# Nanobody recognition of enterobactin synthase component D

The target was enterobactin synthase component D from *Kushneria*.

Target sequence: MSNAIAPPKSCWPFVSPDRGARLSLATFDVQRFDDSAFAACSMALPESLARAVPKRRAEYLAGRVCARHALARLDIHVNALPSLADRQVDWPELARGSITHARDLAAALVSTAPSHQGVGVDAERWLTPERADYLAASILTPCEQQVIGTLLPEQRARAITLTFSLKESLFKALYPLTGTRFYFHDARVEALDPMVSPGQCRLVLNCALSDTWLPGVRLIGDFADMGNHALTAVMTDAIPDSTAPRR

Starting nanobody, numbered sequentially along the chain: EVQLVESGGGLVQAGGSLRLFCAASGFTVSDFLMAWLRQAPGKRREWVATITPDGETYYADSVKDRFTISRDNAKNTVSLQMNSLKPEDTAIYFCARLPSIINSDSTRGRNYWGQGTQVTVSS

Every complex described here was modeled, and every binding outcome is a prediction from those models rather than a measurement.

## The CDR2 and CDR3 contacts

The first variant placed D54E+P99R in the starting nanobody, the initial template. In CDR2, D54 only grazed target R218, while P99 in CDR3 had no consistent partner. Predicted binding was weaker. E54 formed a salt bridge with target R218, and R99 hydrogen-bonded to target I239 and S242, but the binder shifted. Its R45 lost a salt bridge to target D211, and its T50 lost a hydrogen bond to the target P215 backbone. The new contacts apparently did not repay these losses.

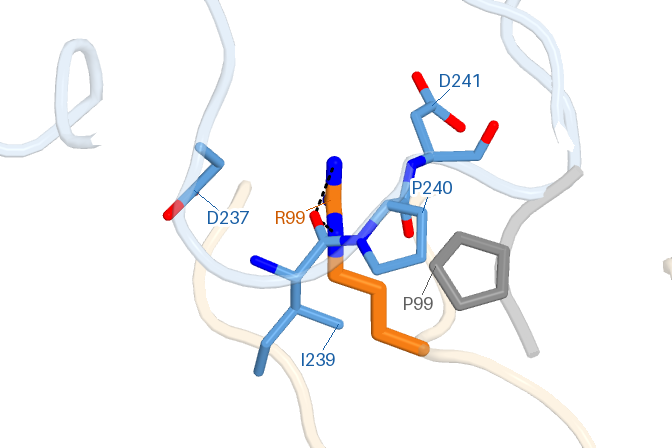
P99R near target D237, I239, P240 and D241, with the old binder laid onto the new pose (old side chain gray, new one orange, target residues blue). Dashes in these pictures mark polar contacts in a single prediction; some don't hold up in repeat predictions, and the text doesn't count them.

Y58S removed a CDR2 ring that lay against target P215 and G216 and hydrogen-bonded to R188. The calculation disfavored it. Serine scarcely reached P215, and binder E56 lost its salt bridge to target R218, suggesting that the ring both covered the target surface and steadied its own loop.

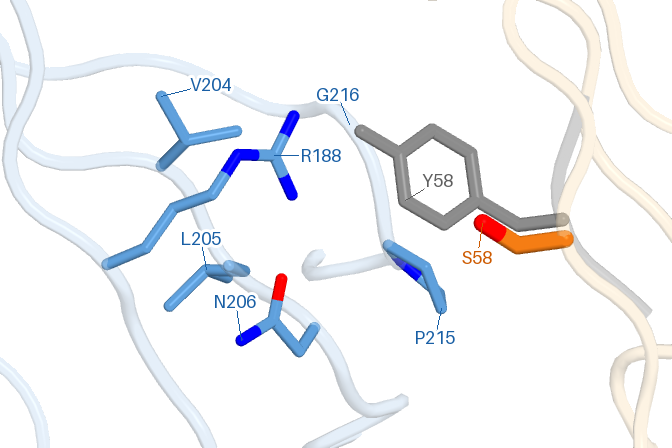
Y58S beside target R188, P215 and G216.

P99Y replaced the noncontacting CDR3 proline with an aromatic residue. It scored far below the template. No reliable complex emerged, so contacts could not explain the result, although proline's restricted backbone may have helped shape the loop.

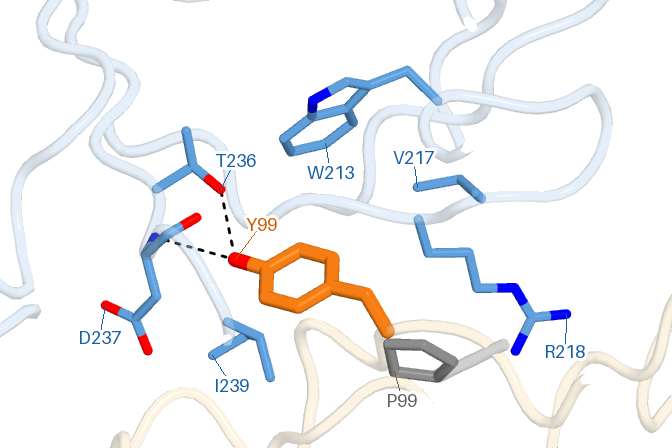
P99Y with target W213, V217, R218 and I239.

S100A removed the hydroxyl from a CDR3 residue whose backbone hydrogen-bonded to that of target R218. Predicted binding was much stronger, and this variant became the template. The backbone bond remained, binder I101 and N103 settled against target L219, and N103 gained a hydrogen bond to the target I220 backbone. Since the gains lay with its neighbors, alanine probably acted indirectly, helping the loop lie along the target strand.

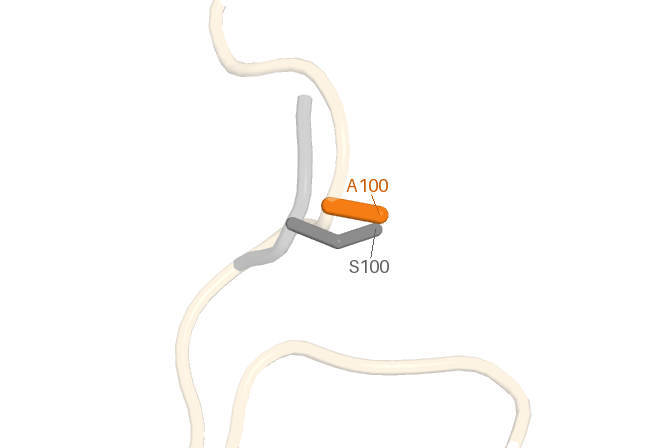
S100A, with no target residue near enough to be drawn.

## The CDR3 base and the target's C-terminal tail

N111Q lengthened a CDR3 residue that touched target I239, hydrogen-bonded to D241 and paired its backbone with P240 and S242. Predicted binding was essentially unchanged, and the edit was not kept. Q111 retained the P240 bond and found target D211, T212 and T243, while the contacts gained with S100A disappeared. Gains and losses may have balanced.

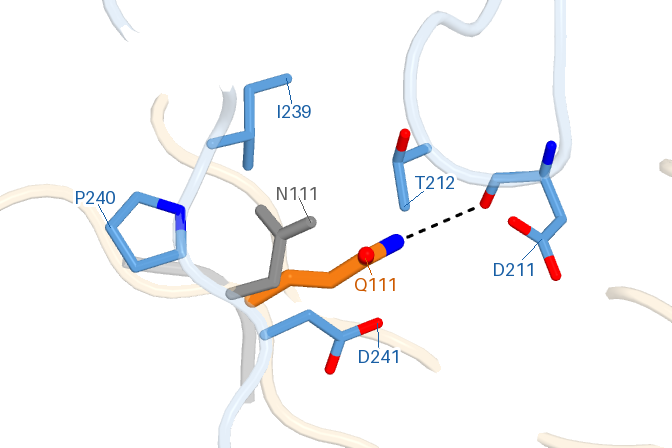
N111Q among target D211, T212, I239, P240 and D241.

E56R+N111T shortened that same tail-binding residue and reversed the charge of binder E56, which formed salt bridges with target R188 and R218 while lying near E190. The pair was predicted to weaken binding greatly. R56 paired with E190 but faced the positive R188, T111 barely reached the tail, and binder A100 lost its backbone bond to R218. Either edit could have been responsible.

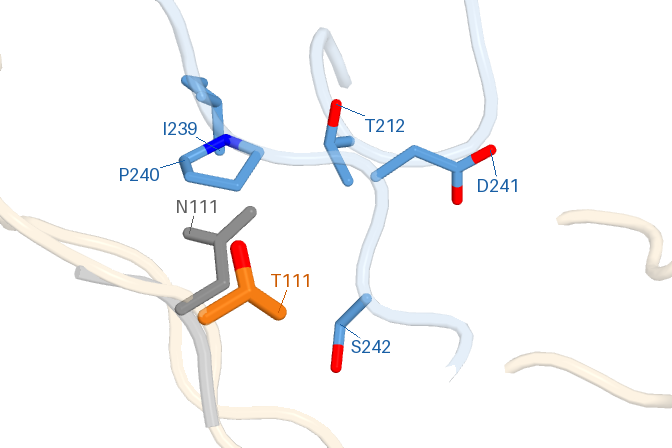
N111T near target T212 and I239 through S242.

## The surface around target L214 to I220

A35D put a carboxylate at a CDR1 position that lightly touched target L214. The variant was strongly disfavored, and its placement on the target was uncertain. A likely cause was the cost of stripping water from a charge beside a hydrophobic side chain.

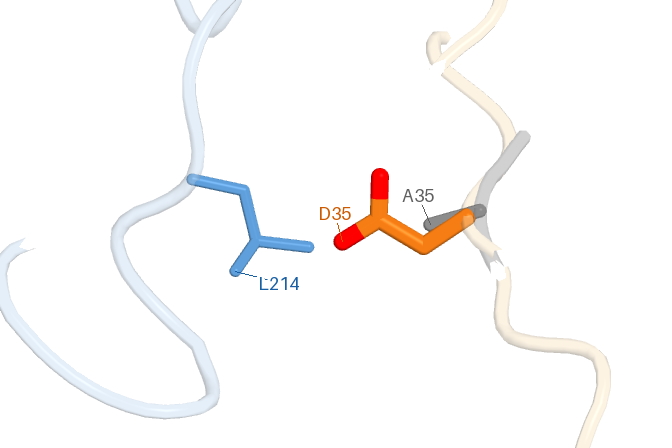
A35D beside target L214, with the variant laid onto the earlier design's pose.

Y58G+S106D removed the side chain that met target R188, P215 and G216, and added charge at a CDR3 position with no lasting contact. Predicted binding was much weaker. Neither new residue engaged the target. Binder D54 gained a salt bridge to target R218, but binder E56 and A100 lost their bonds to it, and binder T52 left target G216. Given Y58S, the missing ring was the likelier cause, though S106D was not tested alone.

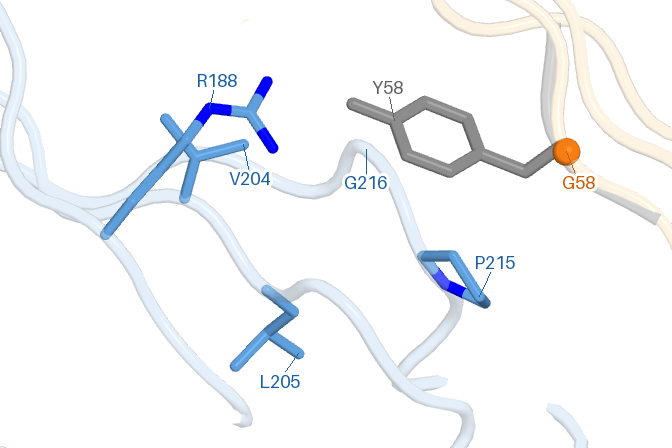
Y58G with target R188, P215 and G216.

T50Y enlarged the CDR2 residue that hydrogen-bonded to the backbone of target P215. It scored far below the template and yielded no dependable binding geometry. Tyrosine was probably too long to reproduce threonine's bond and too bulky for the space.

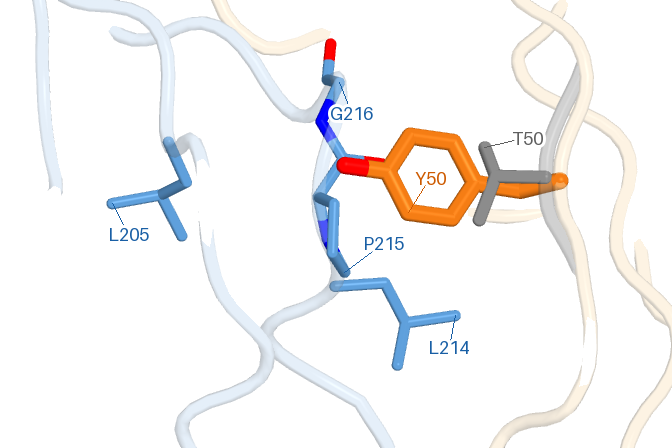
T50Y near target L205, L214, P215 and G216, with the variant laid onto the earlier design's pose.

Y58D+I102Q exchanged the ring over target P215 and G216 for an acid, and a CDR3 isoleucine for an amide. I102 had rested against target W213, V217 and I239, with a backbone bond to R218. The calculation heavily disfavored the combination. The binder could not be placed with confidence; loss of nonpolar packing at either site was a plausible cause.

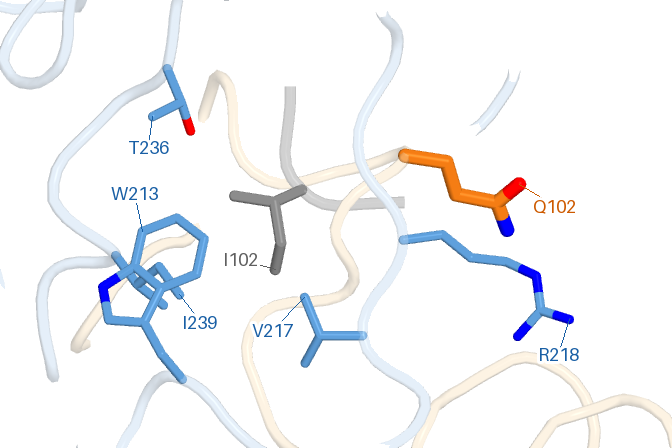
I102Q near target W213, V217, R218 and I239, with the variant laid onto the earlier design's pose.

I101V trimmed a CDR3 side chain lying across target R202, R218, L219 and I220. It scored about level with the template, which was retained. Valine still met R218 and I220, suggesting that a smaller branched side chain supplied the packing that mattered.

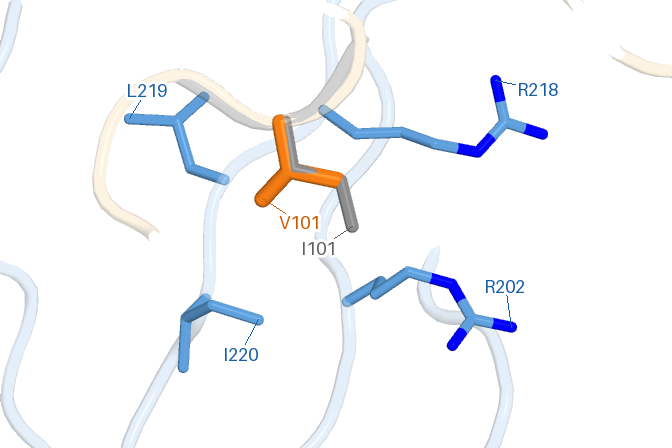
I101V against target R202, R218, L219 and I220.

Y58E substituted a flexible acid for the tyrosine that contacted target R188, P215 and G216. This edit was predicted to weaken binding sharply. Glutamate still touched P215 but formed no salt bridge with R188, while binder T52 lost target G216 and binder E56 lost its pairing with target R218. A nearby opposite charge seemed no substitute for a broad, flat ring.

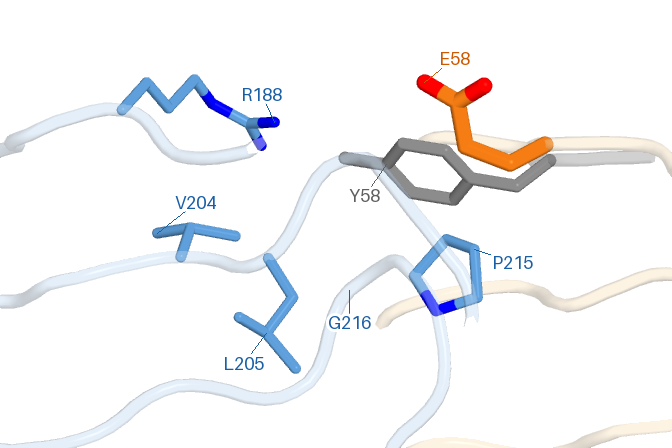
Y58E beside target R188, P215 and G216.

L33V+T52L shortened a CDR1 residue resting on target G216 and V217 and enlarged a CDR2 residue that also met G216. Predicted binding was far weaker. Both new side chains touched G216, but V33 fell short of V217, and binder E56 and A100 lost their bonds to target R218. Redistributing bulk here may have disturbed the fit along the strand, though the edits' effects could not be separated.

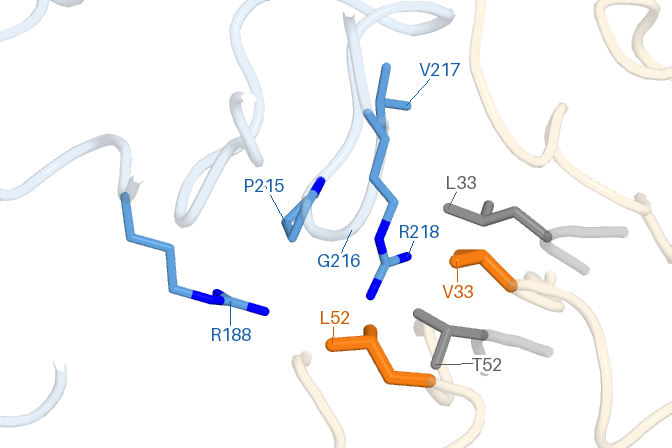
L33V+T52L around target P215, G216, V217 and R218.

## The target's tail and central strand

R110N changed a CDR3 arginine that only brushed target P240 and S242. The variant scored below the template. Asparagine hydrogen-bonded to S242, but binder I101 and N103 lost their packing against target L219, and N103 lost its bond to target I220. Those same losses had been tolerated with N111Q, so the contacts did not fully explain the outcome.

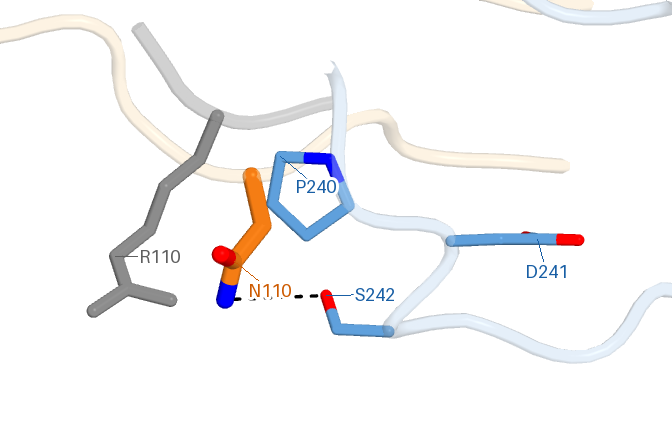
R110N beside target P240, D241 and S242.

L33H+Y58F placed a polar ring where leucine had covered target G216 and V217, and removed the tyrosine hydroxyl that bonded to target R188. The pair was strongly disfavored by the calculation. No trustworthy complex was available to inspect. Histidine may have suited the nonpolar patch poorly, but this variant alone could not distinguish the edits.

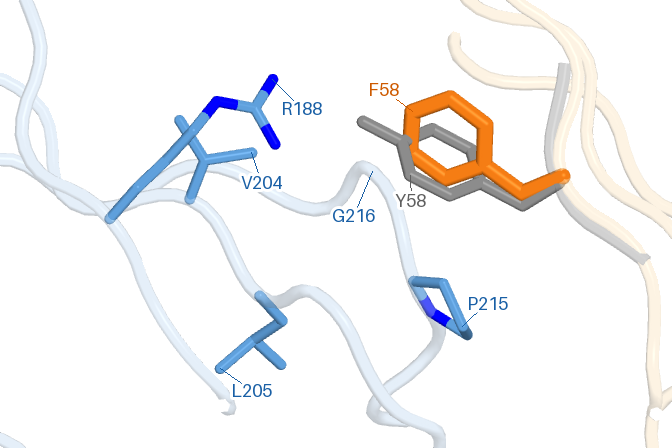
Y58F near target R188, P215 and G216, with the variant laid onto the earlier design's pose.

Y58F+I102R combined the same hydroxyl removal with replacement of the isoleucine lying against target W213, V217 and I239. Predicted binding was stronger, and both edits joined S100A in the template. F58 still covered target P215 and G216. R102 preserved isoleucine's contacts, including the backbone bond to target R218, and added a hydrogen bond to the target T212 backbone. Arginine's aliphatic stem probably supplied packing while its tip reached a polar partner, although neither edit could be credited alone. The result also pointed to L33H as the likelier liability in the preceding variant.

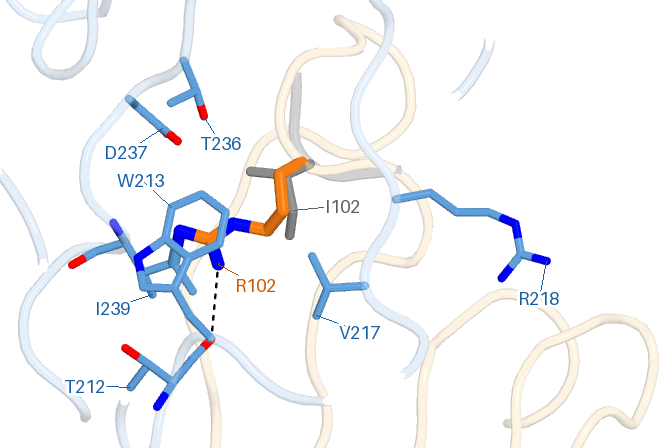
I102R among target T212, W213, V217, R218 and I239.

D54E+E56D swapped the lengths of two CDR2 acids: D54 barely met target R218, whereas E56 bridged target R188 and R218. The swap was predicted to weaken binding and was not kept. E54 gained a salt bridge to R218, but D56 hardly reached either arginine. With net charge unchanged, the position of the carboxylate was probably what mattered.

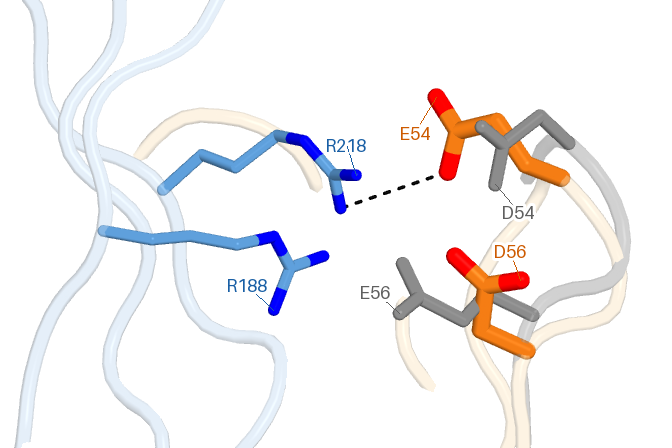
D54E+E56D facing target R188 and R218.

## The whole interface

The best design carried Y58F+S100A+I102R. Its interface was modeled with confidence, and its predicted binding was much stronger than that of the starting nanobody.

Final sequence: EVQLVESGGGLVQAGGSLRLFCAASGFTVSDFLMAWLRQAPGKRREWVATITPDGETFYADSVKDRFTISRDNAKNTVSLQMNSLKPEDTAIYFCARLPAIRNSDSTRGRNYWGQGTQVTVSS

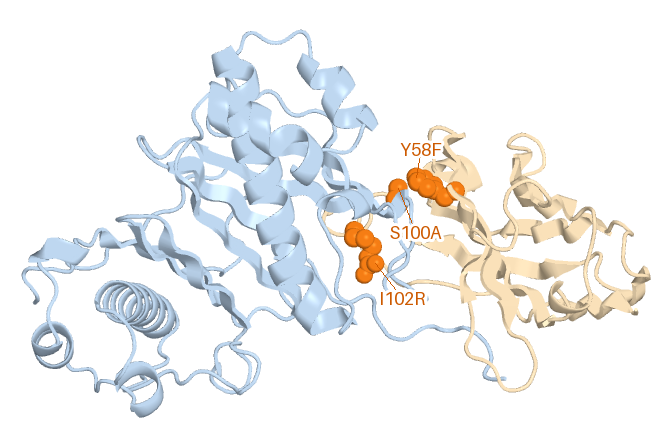
The final complex, with the target pale blue, the binder pale orange and side chains that differ from the start as orange spheres.

The predictions favored a CDR3 lying along target R218 to I220, held by backbone hydrogen bonds from binder positions 100 and 102 and supported by N103. Alanine was preferred to serine at 100, and either isoleucine or valine served at 101. Position 102 suited a side chain with enough aliphatic length to cover target W213, V217 and I239, with arginine favored in the company of F58.

Around target L214 to V217, the calculation preferred an aromatic ring at binder position 58, with the hydroxyl dispensable in the best design, together with leucine at 33 and small residues at 35, 50 and 52. Binder W47 and L98 also covered this patch but were never varied. Glutamate at binder position 56 had the charge and reach to meet target R188 and R218.

The predictions argued against small or acidic residues at binder position 58, an acid at 35, bulk at 50, and the replacements tried for P99 and R110. A new salt bridge or hydrogen bond generally did not improve predicted binding when established contacts along target P215 to I220 were lost with it.